Client: The target is the auto-transporter adhesin head GIN domain-containing protein from Hydrogenobacter.

Target sequence: MKRVLFLFSLFLLSMAEPVKLSKNIHIKVIDAEGITHHLRGISCNGRDYLKVSEGSIEYSIPFESIKHIKVLSQKEGILDINVELTNGIERRISVSANTYCTSQSELGKASFYIKDVRDIFIEKGEQR

Starting nanobody: QVQLVESGGGSVQPGESLRLSCQASGRFASLHIMAWYRQAPGKQRELVARITSVRVIIYGDSAWGRFTISRDNTRNTVYLQMTSLNVEDTAVYYCNGRRYLNRGHTIGVDYWGRGTQVTVSS

In silico complex, binder last:
Amino acid sequence: MKRVLFLFSLFLLSMAEPVKLSKNIHIKVIDAEGITHHLRGISCNGRDYLKVSEGSIEYSIPFESIKHIKVLSQKEGILDINVELTNGIERRISVSANTYCTSQSELGKASFYIKDVRDIFIEKGEQR
Amino acid sequence: QVQLVESGGGSVQPGESLRLSCQASGRFASLHIMAWYRQAPGKQRELVARITSVRVIIYGDSAWGRFTISRDNTRNTVYLQMTSLNVEDTAVYYCNGRRYLNRGHTIGVDYWGRGTQVTVSS
């Protein structure tokens, strides 16, 4: 009993639960067909950050620090994206094409792969 | 000019599964959005699930975790796989499709199927 509970707790810790979506974050997603989706909150692969790479180095960029993601191209499961940060810095970096995101709409829980969108505009909802 | 025909409804026992299908036909049957709605007696019509042609998906609260929407763009067909059905899922399920008339996707036409009955009873 105790060993089973301990192992079960370890599995839960190693399989971190998806972060709860922040309702303060408003996003506008323009999908690859050009349809606009107005959503609240964003989580990708269960995280409140975007996992990206530049060369051999991986970075985690919190969505709170991102103003705009633009998908530029895709090759062999890797997306070239442009990320504009809230401080005005822009970087052309890479992200996995299989990055899977969830969000909230007025109609229910939304989901999409980043490869299937064109733009994600992110805005904090305070004073909006 | 777009016709939506649902199939796959029927009567099942609680805990069982059903798969609904809806095929669009006619001129402009390649719809930007396809969806499933349902309406139980005495209740308002509600979204079950919605999917764009590039698989941006929305699940209504009643469907999350139990139902899966998918579509085959080459066949102009949307599917709803329903699992773990309970009596509260008893309703007429309607196929809905939307075609946008402009490149900005701000003006659209909705099409509705006639619905298919799903009955869950023990």
């Amino acid at each position: 009993m105790k060993r089973v509970l301990f192992l079960f707790s370890l599995f839960l810790l190693s399989m971190a639960e998806p972060v709860k979506l922040s309702k303060n974050i408003h996003i506008k997603v323009i999908d690859a067909e050009g349809i606009t989706h107005h959503l609240r909150g964003i989580s990708c692969n269960g995280r409140d950050y975007l996992k990206v790479s530049e060369g051999s180095i991986e970075y985690s960029i919190p969505f709170e620090s991102i103003k705009h993601i633009k998908v530029l191209s895709q090759k062999e499961g890797i997306l070239d994206i442009n990320v504009e940060l809230t401080n005005g810095i822009e970087r052309r970096i890479s992200v996995s094409a299989n990055t899977y995101c969830t969000s909230q709409s007025e109609l229910g829980k939304a989901s999409f792969y980043i490869k299937d969108v064109r733009d994600i505009f992110i805005e904090k909802g305070e004073q909006r | 000019q777009v016709q939506l025909v649902e199939s796959g409804g029927g009567s099942v026992q609680p805990g069982e599964s059903l798969r609904l299908s809806c095929q669009a036909s006619g001129r402009f049957a390649s719809l930007h959005i396809m969806a499933w709605y349902r309406q139980a007696p005495g209740k308002q019509r509600e979204l079950v699930a919605r999917i764009t042609s590039v698989r941006v998906i929305i699940y209504g609260d009643s469907a999350w975790g139990r139902f899966t929407i998918s579509r085959d763009n080459t066949r102009n067909t949307v599917y709803l796989q329903m699992t773990s059905l309970n009596v509260e899922d008893t309703a007429v399920y309607y196929c809905n499709g939307r075609r946008y008339l402009n490149r900005g996707h701000t003006i659209g036409v909705d099409y509705w199927g006639r619905g298919t009955q799903v009955t869950v009873s023990s």

Consultant: All structures and binding outcomes here are predictions, with no experimental measurements behind them.

Client: Numbering sequentially along each chain, does His105Phe make the nanobody bind better?

Consultant: Yes, predicted binding goes up, so we keep it. In CDR3, His105 lies against the target's Gly34 and Ile35 and hydrogen bonds to the Gly34 backbone. Phenylalanine gives up that bond but keeps the packing, suggesting that a nonpolar ring suits this patch better.

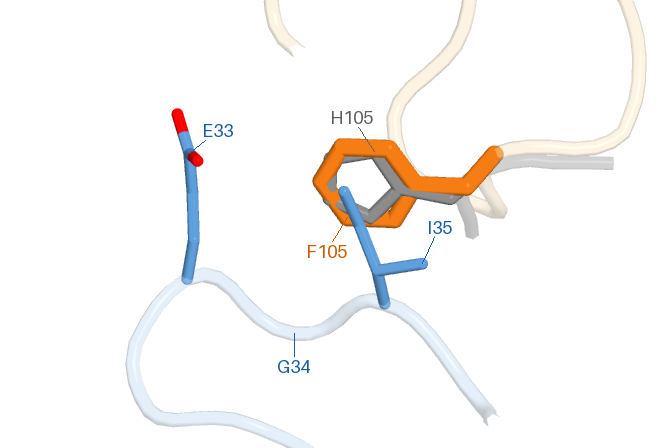
His105Phe beside target Glu33, Gly34 and Ile35, with the old side chain gray, the new one orange and the target's residues blue. Throughout, dashed lines are the polar contacts of just the one model drawn; the text follows the consensus of the predictions, so the two can differ.

Client: Can you tell me whether Ser53Leu damages the interface?

Consultant: Yes, predicted binding suffers badly. Ser53, in CDR2, hydrogen bonds to the target's Glu33, while the leucine variant has no reliable docked arrangement. Leucine cannot donate that bond, and probably leaves the carboxylate without a polar partner.

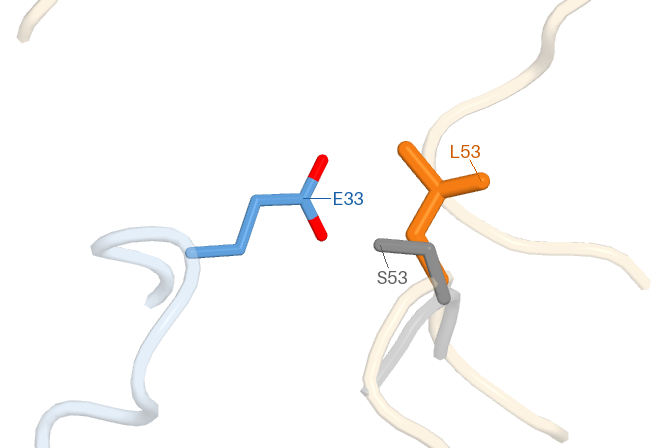
Ser53Leu beside target Glu33.

Client: Say we engineer in Ile57Leu. Gain, loss, or no real change?

Consultant: No real change is predicted, so isoleucine stays. This CDR2 residue forms a backbone-to-backbone hydrogen bond with the target's Ser111, and the similarly sized, hydrophobic leucine preserves it.

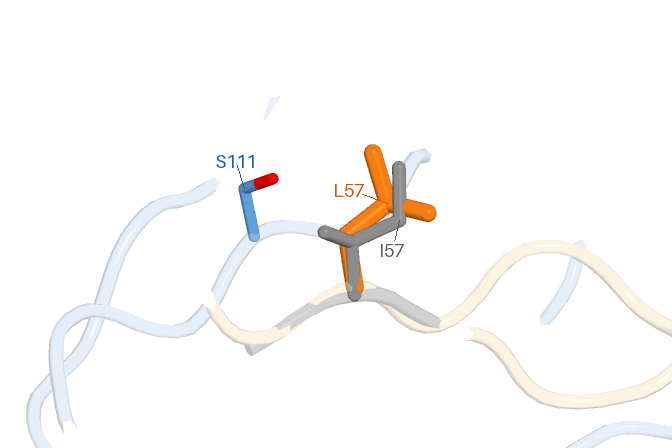
Ile57Leu beside target Ser111.

Client: Does binding rise after Ile57Asp?

Consultant: No, it is predicted to fall sharply, and the complex becomes uncertain. Aspartate has the same backbone atoms to offer the target's Ser111, but it is charged and generally favors extended strands less than isoleucine or leucine. Either property might disrupt the pairing.

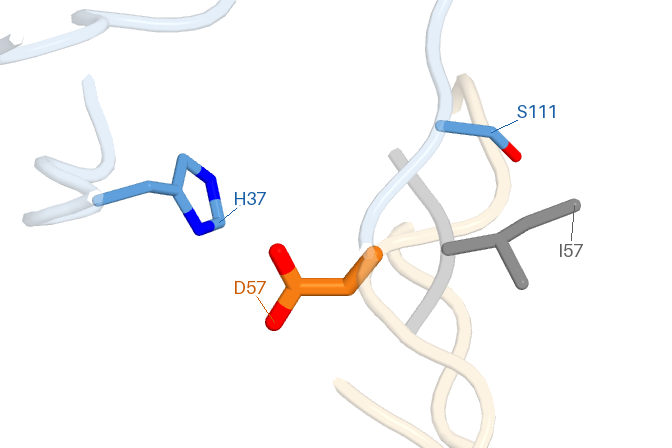
Ile57Asp laid onto the earlier design's pose, with target His37 and Ser111.

Client: Is the Phe105Asn variant worse at binding than the best design so far?

Consultant: Yes, far worse in the prediction. Asparagine hydrogen bonds to the backbone of the target's Glu33, and the binder's Thr52 now rests against target Ile35. But the ring's packing on Gly34 and Ile35 is gone, and the new contacts apparently cannot compensate.

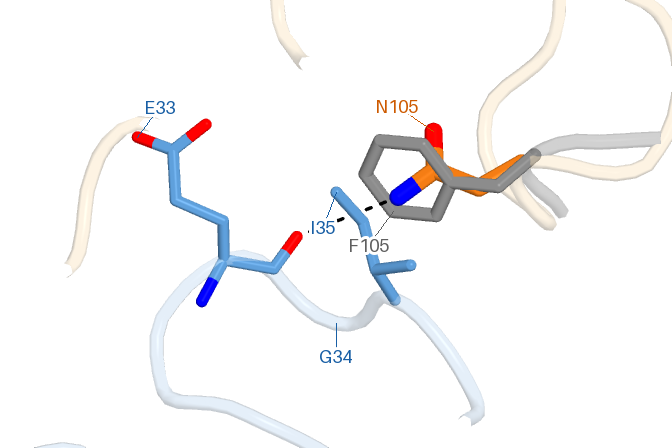
Phe105Asn beside target Glu33, Gly34 and Ile35.

Client: Does His32Tyr improve binding?

Consultant: No, it is predicted to bind much worse, with no dependable placement on the target. His32, in CDR1, only grazes the target's Glu33 and Ile35, so lost contacts hardly explain this. Tyrosine may be too bulky for the space.

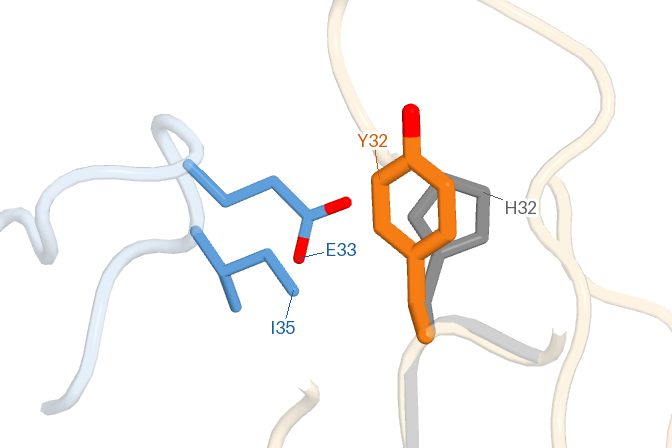
His32Tyr laid onto the earlier design's pose, with target Glu33 and Ile35.

Client: Would Thr52Val harm the interface?

Consultant: Yes, modelled binding suffers heavily, and the docking is no longer trustworthy. Thr52, in CDR2, merely brushes the target's Asp31 and His37. Valine has nearly the same shape but a methyl in place of the hydroxyl, so that polar group may matter in a way the contacts do not reveal.

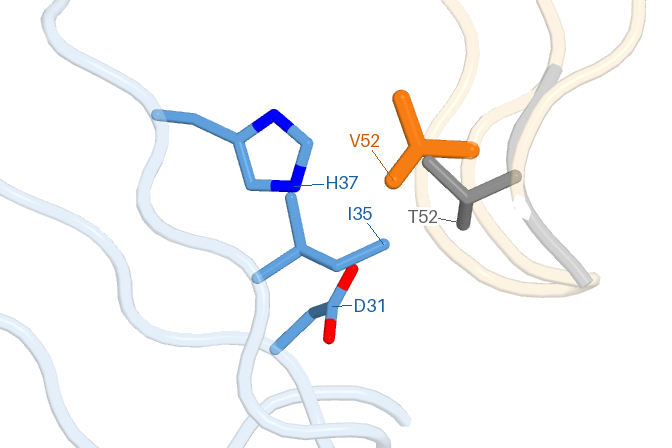
Thr52Val laid onto the earlier design's pose, with target Asp31, Ile35 and His37.

Client: Suppose we make Tyr59Ala. Gain, loss, or much the same?

Consultant: A predicted gain, and it joins Phe105 in the best design so far. Both tyrosine and alanine at this CDR2 position pair with the target's Lys109 through a backbone hydrogen bond. The ring seems dispensable, though that unchanged contact does not explain why removing it helps.

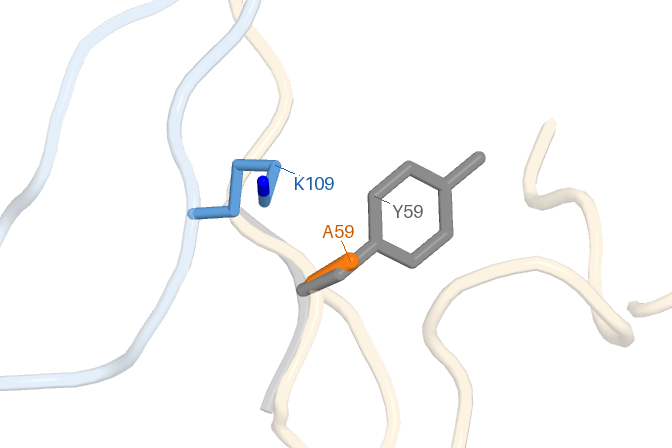
Tyr59Ala beside target Lys109.

Client: Determine whether binding rises after His32Arg.

Consultant: No, computed binding falls steeply. In the best design so far, His32 rests against the target's Glu33. Arginine forms a salt bridge with that glutamate and a hydrogen bond to its backbone, which looks attractive and leaves the loss unexplained. As with tyrosine, a larger side chain may fit poorly.

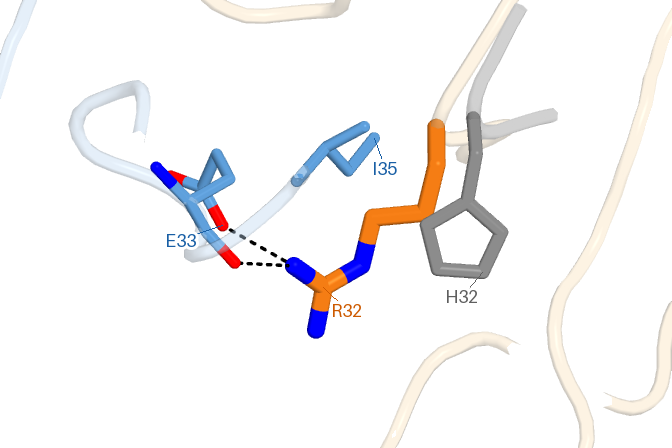
His32Arg beside target Glu33 and Ile35.

Client: Is the Val56Ser variant a weaker binder than the best design so far?

Consultant: Yes, it is expected to be much weaker, and no convincing complex emerges. Val56, in CDR2, nestles against the target's Asp31, His37 and Phe112. Small, polar serine probably cannot replace the nonpolar bulk that fills this spot.

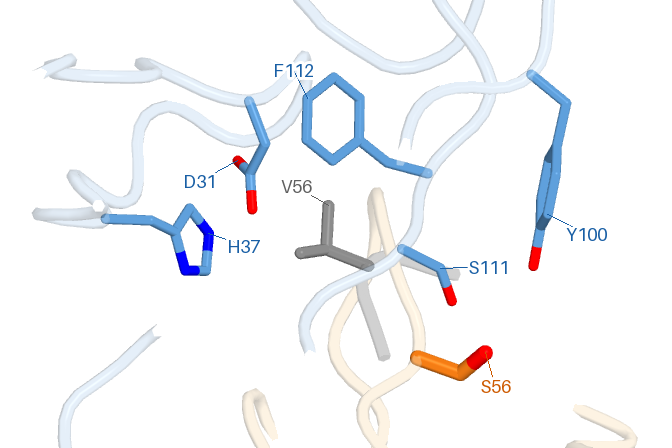
Val56Ser laid onto the earlier design's pose, with target residues including Asp31, His37 and Phe112.

Client: Does Phe105Thr make it bind better?

Consultant: No, predicted binding is far worse. Phenylalanine covers the target's Gly34 and Ile35, whereas threonine makes no lasting contact with the target. Together with asparagine, this suggests that the position needs a ring's reach and broad face.

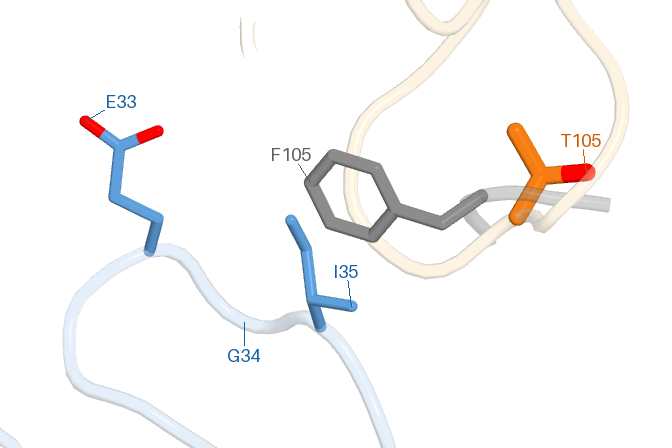
Phe105Thr beside target Glu33, Gly34 and Ile35.

Client: Can you tell me whether Ile58Thr hurts the interface?

Consultant: Yes, binding is predicted to suffer greatly. Ile58, in CDR2, lies across the target's Leu107, Gly108 and Ala110. Threonine still touches Leu107 and Gly108 but loses Ala110. It is shorter and brings a hydroxyl to a largely nonpolar surface, which probably accounts for the drop.

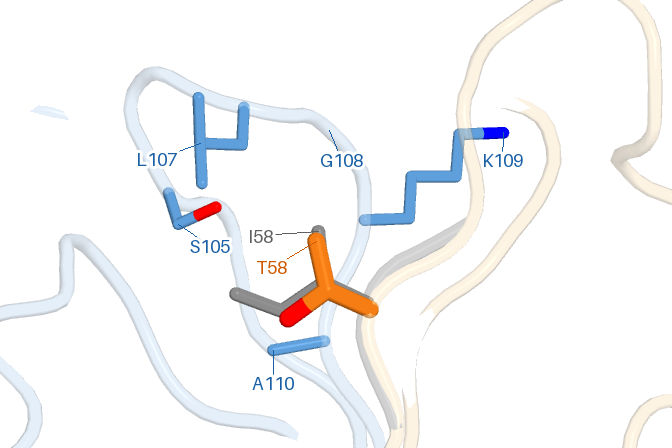
Ile58Thr near target residues including Leu107, Gly108 and Ala110.

Client: Say we introduce His32Asp. Gain, loss, or no real change?

Consultant: A large predicted loss. Like histidine, aspartate sits against the target's Glu33, but it brings like charges together, which probably causes repulsion. Since tyrosine and arginine also fare badly, histidine's particular shape and polarity may matter more than charge alone.

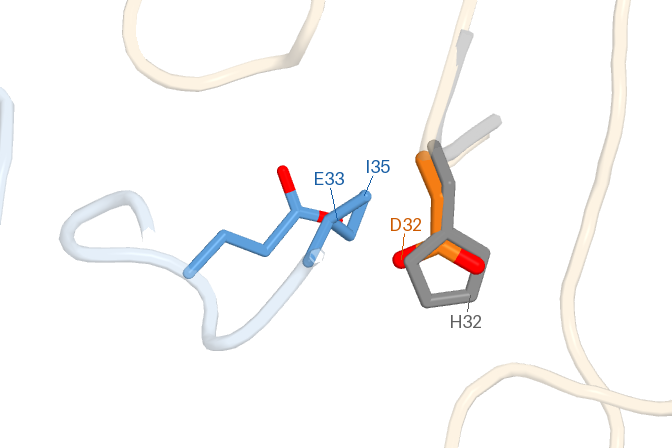
His32Asp beside target Glu33 and Ile35.

Client: Does binding rise after Ser53Arg?

Consultant: Yes, predicted binding rises, and we carry it forward with Ala59 and Phe105. Serine's hydrogen bond to the target's Glu33 gives way to a salt bridge plus packing, and the binder's Phe105 now touches Glu33 too. Unlike leucine, arginine offers both bulk and a complementary charge, the likely source of the gain.

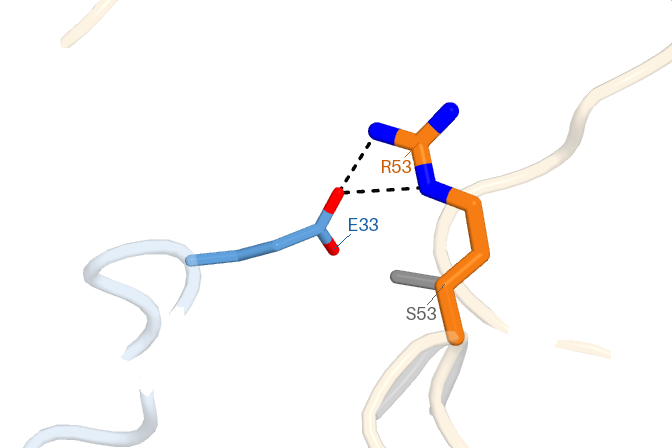
Ser53Arg beside target Glu33.

Client: Is the Arg53Asn variant worse at binding than the best design so far?

Consultant: Yes, it is predicted to be worse, so arginine stays. Asparagine still lies against the target's Glu33, but a hydrogen bond replaces the salt bridge. A neutral donor seems to serve this carboxylate less well than a positive charge.

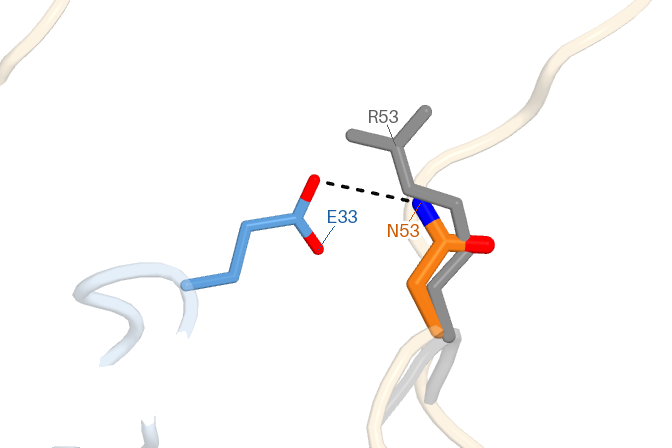
Arg53Asn beside target Glu33.

Client: Which design is best overall?

Consultant: Ser53Arg + Tyr59Ala + His105Phe, which has a confidently modelled interface and is predicted to bind far better than the starting nanobody.

Final sequence: QVQLVESGGGSVQPGESLRLSCQASGRFASLHIMAWYRQAPGKQRELVARITRVRVIIAGDSAWGRFTISRDNTRNTVYLQMTSLNVEDTAVYYCNGRRYLNRGFTIGVDYWGRGTQVTVSS

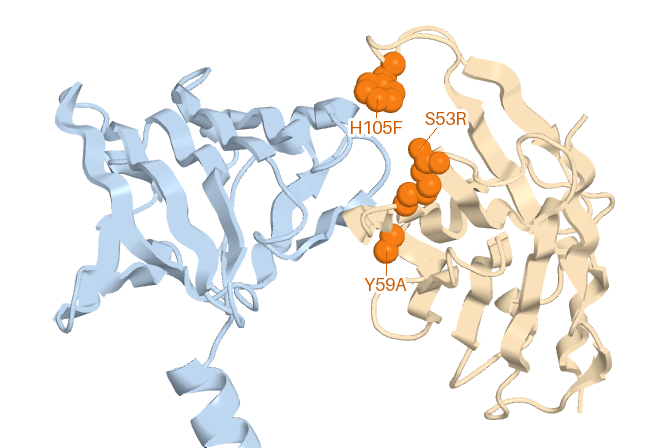
The whole final complex, with the target pale blue, the binder pale orange and the side chains that differ from the start as orange spheres.

Client: What does this target want from a binder?

Consultant: The predictions favor a CDR2 whose backbone pairs with the target's Ser111 and Lys109 through binder positions 57 and 59. Isoleucine or leucine suits 57, and alanine does better than tyrosine at 59. Alongside, they favor nonpolar side chains: Val56 against the target's Asp31, His37 and Phe112, and Ile58 across Leu107, Gly108 and Ala110.

The target's stretch from Glu33 to Ile35 is best met by a positive arginine at binder position 53 and an aromatic phenylalanine at 105. Other contacts go untested: the binder's Val54 on target Asp31, Ala32 and Glu33, its Tyr100 on Ile35, and its framework Leu47 and Trp64 on Leu107 and Lys109, respectively.

In the binder, the predictions argue against small polar residues at 56, 58 and 105, aspartate at 57 and leucine at 53. They also favor keeping His32 and Thr52, where every substitution tried is costly despite their modest contact with the target.